# A minibinder against a 2'-5' RNA ligase family protein

The surface we are looking at is mostly loops and strands, with hydrophobic patches set among charged side chains. It belongs to our target, a 2'-5' RNA ligase family protein from Bacteroidota, and a helical minibinder of 65 residues covers it.

Here is the target: MKDRQDKSETLYFIALVPHKTLRREIREIKEQFRDEFAAGHALKSPAHITLQIPFKRNSSVESTLSVILEKFASGEEPFTVSLNGFGCFAPRVIFIRIMDHEPIKALHGRLKQKLTEELGFSEGEIMKDVQPHITVATRDLAKEAFREAWPEFESMEFTGSFPVNSLFLLKHNGRSWDIYKEFTFGHNG

And here is the starting binder: MEEEAKKIIKEMEDLLEDYSDEYFAARQMRELLRKVAEEPLSEEKLKKLKKLKEIFKIVFDSLFQ

Predicted complex (target, then binder):
Amino acid sequence: MKDRQDKSETLYFIALVPHKTLRREIREIKEQFRDEFAAGHALKSPAHITLQIPFKRNSSVESTLSVILEKFASGEEPFTVSLNGFGCFAPRVIFIRIMDHEPIKALHGRLKQKLTEELGFSEGEIMKDVQPHITVATRDLAKEAFREAWPEFESMEFTGSFPVNSLFLLKHNGRSWDIYKEFTFGHNG
Amino acid sequence: MEEEAKKIIKEMEDLLEDYSDEYFAARQMRELLRKVAEEPLSEEKLKKLKKLKEIFKIVFDSLFQ
Repeated sequence: MKDRQDKSETLYFIALVPHKTLRREIREIKEQFRDEFAAGHALKSPAHITLQIPFKRNSSVESTLSVILEKFASGEEPFTVSLNGFGCFAPRVIFIRIMDHEPIKALHGRLKQKLTEELGFSEGEIMKDVQPHITVATRDLAKEAFREAWPEFESMEFTGSFPVNSLFLLKHNGRSWDIYKEFTFGHNG
Repeated sequence: MEEEAKKIIKEMEDLLEDYSDEYFAARQMRELLRKVAEEPLSEEKLKKLKKLKEIFKIVFDSLFQ
């Protein structure tokens, strides 16, 4: 029992997640990378914008984490994210570009402070800065496949927008990432 | 102690080799590694490197999605 409890550590990350229709549309792009470029790793998570990189915690802290994130989110206001075309972090990452970064950067800054002060995130764990994007291919995208794909995506049009009404906690199930909890933002009452 | 520290640094550098500094997560991890690697050799430095390696594996398995 002690060994099993010590092995109850789980991976989480914190993100913004678009509504189901847009998630499905972006999943189709990820499937194209799997089918045409043998790069399916991005399918292990729903479409998202990362606000806190993955971290490991014992699952026993989930109630505390949830309470803090719920309180944090209740003080935040909704905003809209606009998507326009594709970008890359050569030679391994292709992503959908996000237009106005300022609301996300501001949200991230406040989240970072909360995680550090109330949840004891260390310098190695905390996401110090944010560069908003939605990854569609990464990790298993070979350099040769990147060189073939990026010129095609660099000129490809993609537009969309979605309301950001919530912060999400994702939890790894041993194989892929599940949306585990949603924390709704405040609103004008 | 010195050989173990060098091995840990090399392993982490190899994991990051294919990720551009334009990708903030890779840049941050490289900076954290450099900061610790520059410290004088000591048991404290080796402890920091071991802790950083553990965080690296967690983040690498999931972050570079």

Every structure and every effect on binding here is computed rather than measured. We compare each variant with the baseline, the best design so far.

## The second helix and the loop before it

We begin with two swaps in the binder, Ala25 to Leu and Lys35 to Arg. Ala25 has no steady partner, while Lys35 forms a salt bridge with target Glu123. The pair is predicted to boost binding and becomes the baseline. Arg35 keeps the bridge, though near the like charge of target Lys128, and Leu25 reaches target Ile53. Binder Glu54 also gains a bridge to target Lys56. The added hydrophobic contact may help, but neither swap is tested alone.

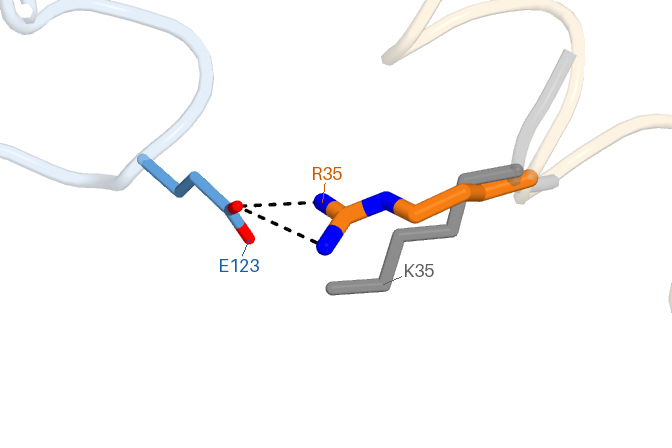
Lys35 to Arg beside target Glu123, with the old side chain gray, the new one orange and target residues blue. Only one of the repeated predictions is pictured each time, with dashes for its possible hydrogen bonds; the discussion ignores those that don't recur across predictions.

In the loop, we take Asp18 to Glu and Ser20 to Gln. Asp18 bridges to target Arg92 and Lys143, and Ser20 grazes target Ala90. Computed binding goes down. Gln20 settles against target Ala90 and Pro91, but Glu18 makes neither bridge, perhaps because the loop accommodates it poorly.

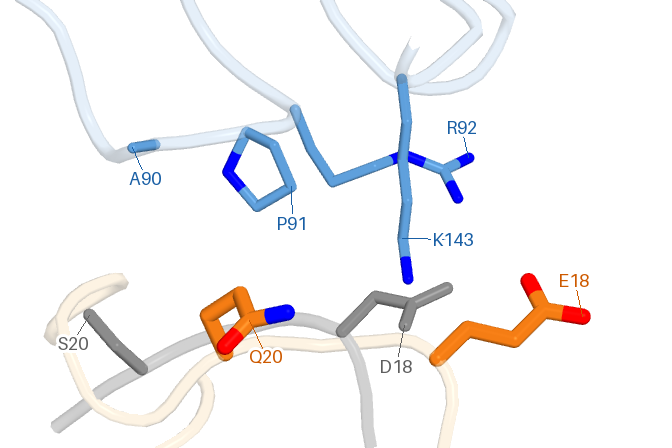
Asp18 to Glu and Ser20 to Gln, with target Ala90, Pro91, Arg92 and Lys143.

Now consider Tyr23 to Ala with Ser62 to Gln. The tyrosine rests on target Phe89, the serine on target Pro54 and Trp177. This variant ranks worse. Ala23 still meets Phe89, while Gln62 keeps Pro54 but loses Trp177. Thinner packing at either site could be responsible.

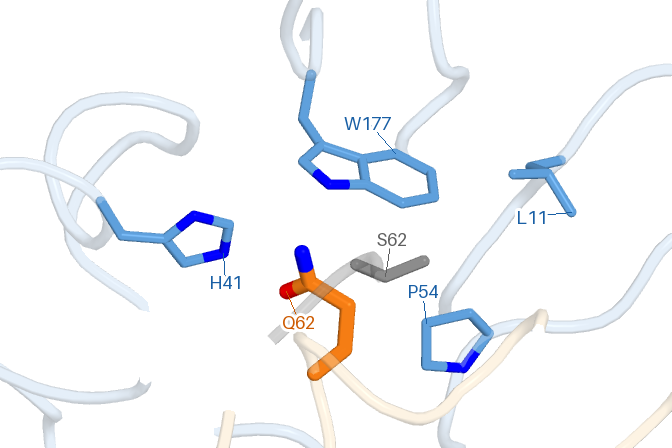
Ser62 to Gln, with target Leu11, His41, Pro54 and Trp177.

## The helices and the loop facing Arg92

Lys51 to Ile changes a third-helix residue with no steady target contact. The calculation strongly disfavors it and cannot place the binder reliably. Direct contacts do not explain this.

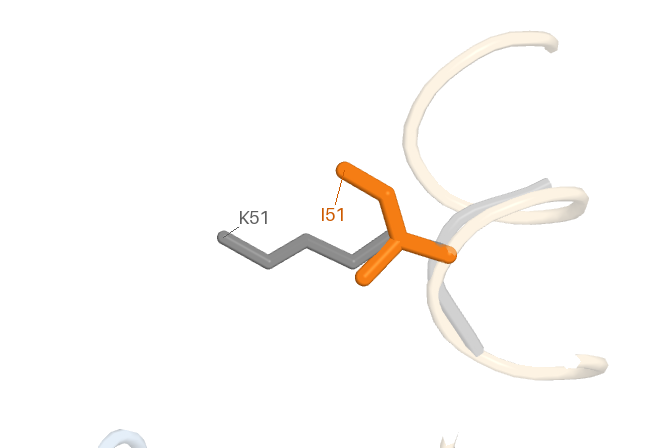
Lys51 to Ile laid onto the baseline pose, with no target residue close enough to draw.

What about Asp18 to Glu alone, at the site that bridges to target Arg92 and Lys143? It is expected to hurt. Glu18 only brushes Arg92. Since the charge is unchanged, the extra length is the likely problem.

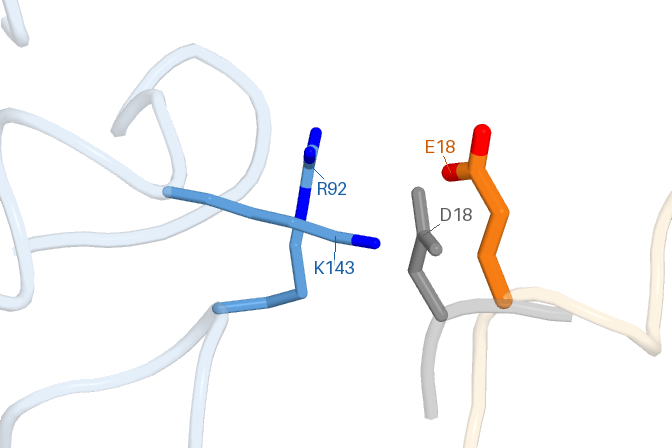
Asp18 to Glu, with target Arg92 and Lys143.

Leu25 to Tyr puts a ring where leucine meets target Ile53. Computed binding hardly moves, so we keep leucine. Tyrosine covers the same residue, suggesting that either side chain supplies enough nonpolar surface.

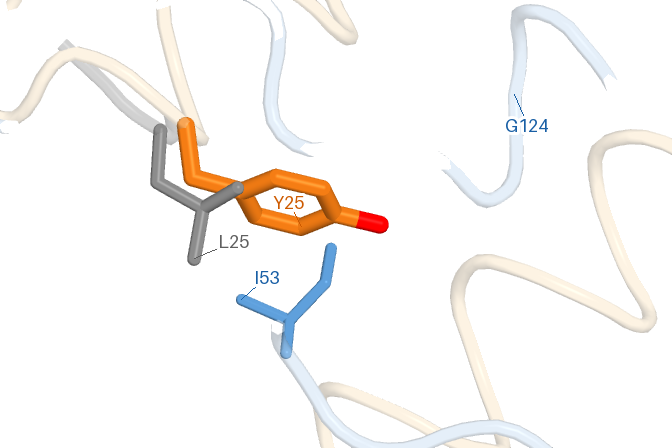
Leu25 to Tyr, with target Ile53 and Gly124.

Next, Asp18 to Tyr comes with Ser62 to Phe. The aspartate pairs with target Arg92 and Lys143, and the serine touches target Pro54 and Trp177. Predicted binding falls sharply, and no dependable pose emerges. Either ring might be too bulky for its site.

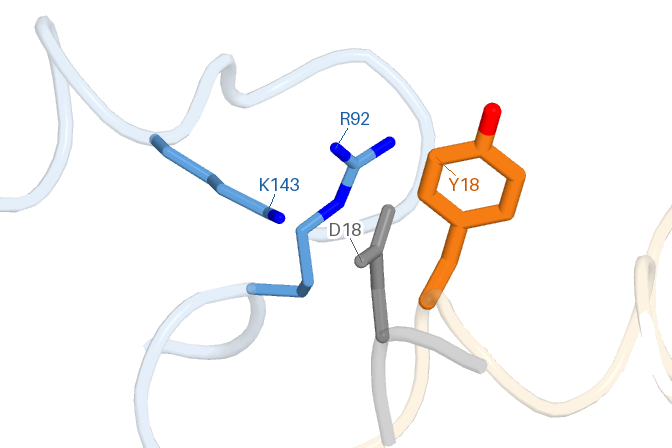
Asp18 to Tyr laid onto the baseline pose, with target Arg92 and Lys143.

Tyr19 to Phe and Tyr23 to Phe remove the hydroxyls from rings lying against target Arg92 and Phe89, respectively. Together they are predicted to diminish binding. Both rings keep their partners, although binder Ser62 leaves target Trp177. The contacts show no clear role for either hydroxyl.

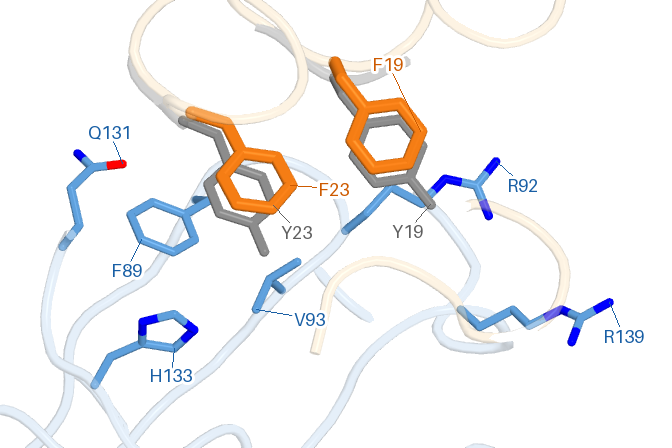
Tyr19 to Phe and Tyr23 to Phe, with target residues including Phe89, Arg92 and Val93.

Phe24 to Trp enlarges a residue that touches target Asp129 and Gln131 and shares a backbone hydrogen bond with the latter. The calculation disfavors this swap. Tryptophan holds on to Gln131 but trades Asp129 for target Ile53 and Met127. The larger ring may fit less comfortably despite its reach.

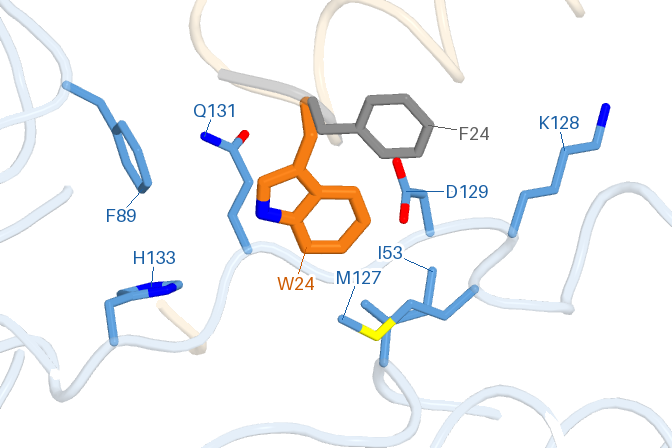
Phe24 to Trp, with target residues including Ile53, Met127, Asp129 and Gln131.

Asp18 to Gly and Glu54 to Asp alter two salt-bridging residues, the first paired with target Arg92 and Lys143, the second with target Lys56. The variant ranks about the same, and the baseline stays. Yet those bridges all vanish, while binder Tyr23 picks up target Val93. The bridges therefore seem dispensable here. Glycine and aspartate both tolerate unusual backbone angles, so loop shape may matter more than charge at position 18.

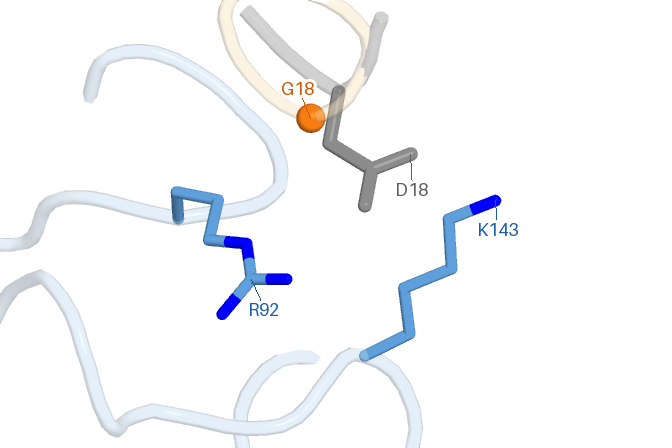
Asp18 to Gly, with target Arg92 and Lys143.

We return to the ring beside target Asp129 and Gln131 with Phe24 to Leu. Computed binding goes up, and this is our new baseline. Leu24 lets go of Asp129 but keeps both the packing and the backbone bond with Gln131. A smaller hydrophobic group probably sits more easily against this polar loop.

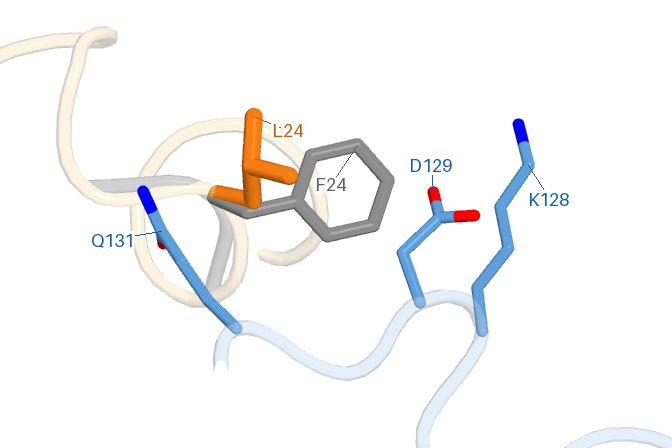
Phe24 to Leu, with target Lys128, Asp129 and Gln131.

Asp18 to Leu replaces the partner of target Arg92 and Lys143 with a branched hydrocarbon. It ranks far worse, leaving no trustworthy pose to inspect. Nonpolar bulk may suit neither the loop's shape nor its charged neighbors.

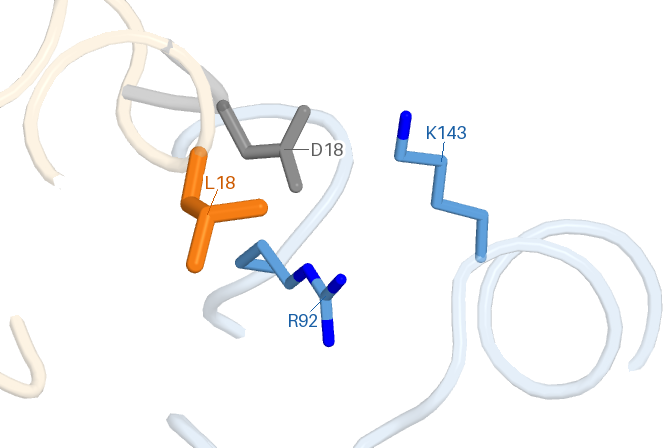
Asp18 to Leu laid onto the baseline pose, with target Arg92 and Lys143.

## The tail and the start of the second helix

Phe64 to Tyr changes a tail residue that makes backbone hydrogen bonds with target Thr138 and Arg139. Predicted binding is essentially unchanged, and phenylalanine stays. Tyr64 has a backbone bond with Arg139 only, and its hydroxyl appears to add little.

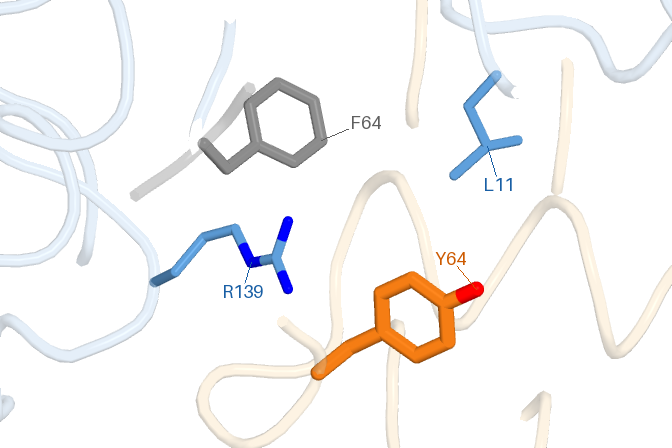
Phe64 to Tyr near target Leu11 and Arg139, with the old binder laid onto the new pose.

Now we combine Leu63 to Tyr with Phe64 to Trp. Leu63 lies on target Ile53 and Pro54, and Phe64 has those same backbone bonds. The calculation shows no real preference, so the baseline holds. The pose shifts, however. Tyr63 has no steady partner, while Trp64 meets target Leu11 and makes backbone bonds with target His41 and Arg139. Gains and losses plausibly cancel.

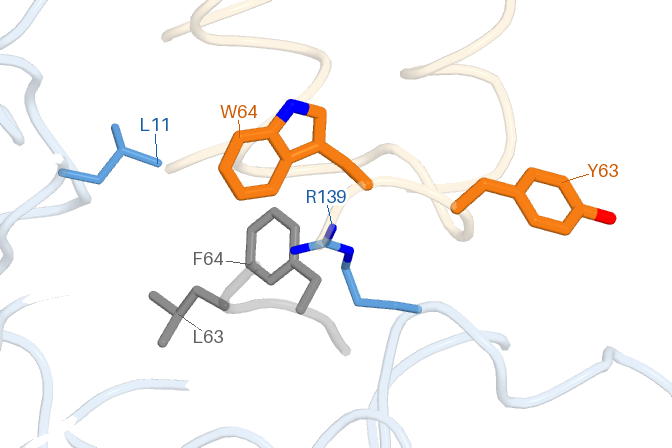
Leu63 to Tyr and Phe64 to Trp near target Leu11 and Arg139, with the old binder laid onto the new pose.

Leu25 to Arg brings a charge to the contact with target Ile53. This swap is expected to hurt binding. Arginine still touches Ile53, but its charged tip probably suits that hydrophobic patch less well than leucine or tyrosine does.

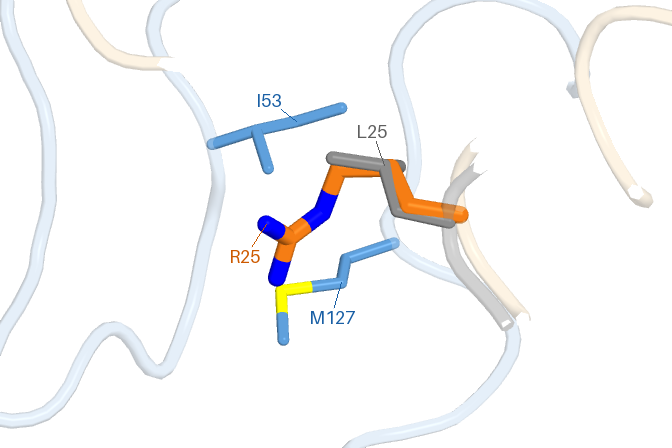
Leu25 to Arg, with target Ile53 and Met127.

Leu24 to Pro changes the residue that packs and hydrogen-bonds with target Gln131. The variant ranks worse. Proline touches target Phe89 and Gln131, but the backbone bonds to Gln131 from binder positions 22 and 24 both disappear. Its rigid ring and missing amide hydrogen are likely causes.

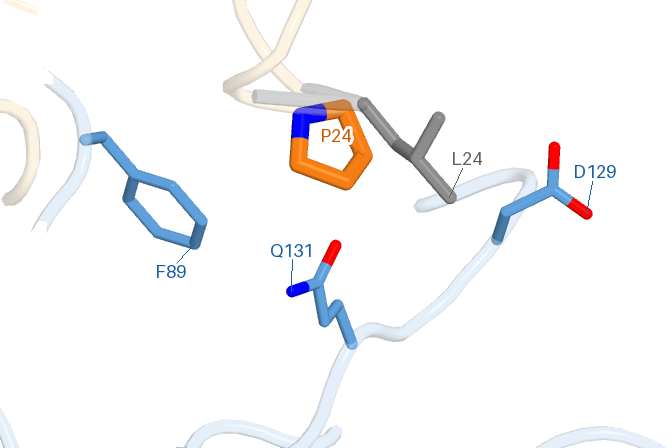
Leu24 to Pro, with target Phe89, Asp129 and Gln131.

Gln65 to Glu turns an amide into an acid at the binder's tip, which rests against target Arg139. It is predicted to boost binding greatly, and we keep it. Glu65 hydrogen-bonds to target His48, makes backbone bonds with target His133 and Thr135, and nestles against target Thr135 and Thr138. The tip seems to have found a polar pocket that welcomes a carboxylate.

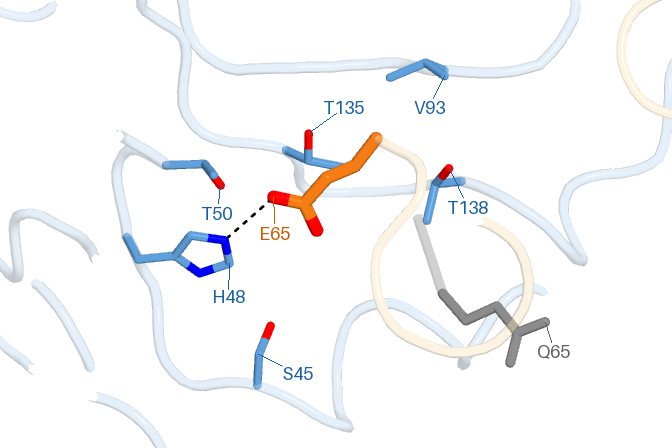
Gln65 to Glu near target His48, Thr135 and Thr138, with the old binder laid onto the new pose.

## The whole interface

The best design carries Phe24 to Leu, Ala25 to Leu, Lys35 to Arg and Gln65 to Glu. It ranks far better than the start, and its interface is predicted with confidence.

Its sequence is: MEEEAKKIIKEMEDLLEDYSDEYLLARQMRELLRRVAEEPLSEEKLKKLKKLKEIFKIVFDSLFE

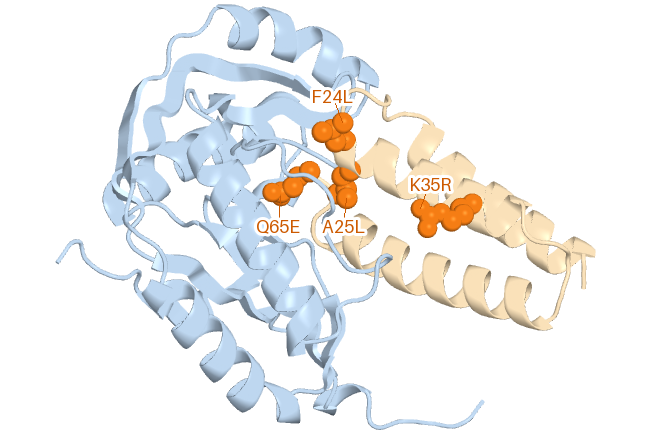
The final complex, with the target pale blue, the binder pale orange and side chains that differ from the start as orange spheres.

So what does this target want? The predictions most clearly favor glutamate at binder position 65, among the target's histidines and threonines. They prefer leucine at 24, with its backbone free to bond to target Gln131, and an uncharged packing residue at 25 against target Ile53. The favored design also pairs Arg35 with target Glu123 and lays binder Ile58, Val59 and Leu63 around target Pro54.

At binder position 18, the calculation accepts aspartate, and apparently glycine, but disfavors the bulkier residues tried. It also argues against tryptophan or proline at 24, arginine at 25 and isoleucine at 51. On the weaker evidence of paired swaps, it favors keeping the tyrosines at 19 and 23 and the small serine at 62.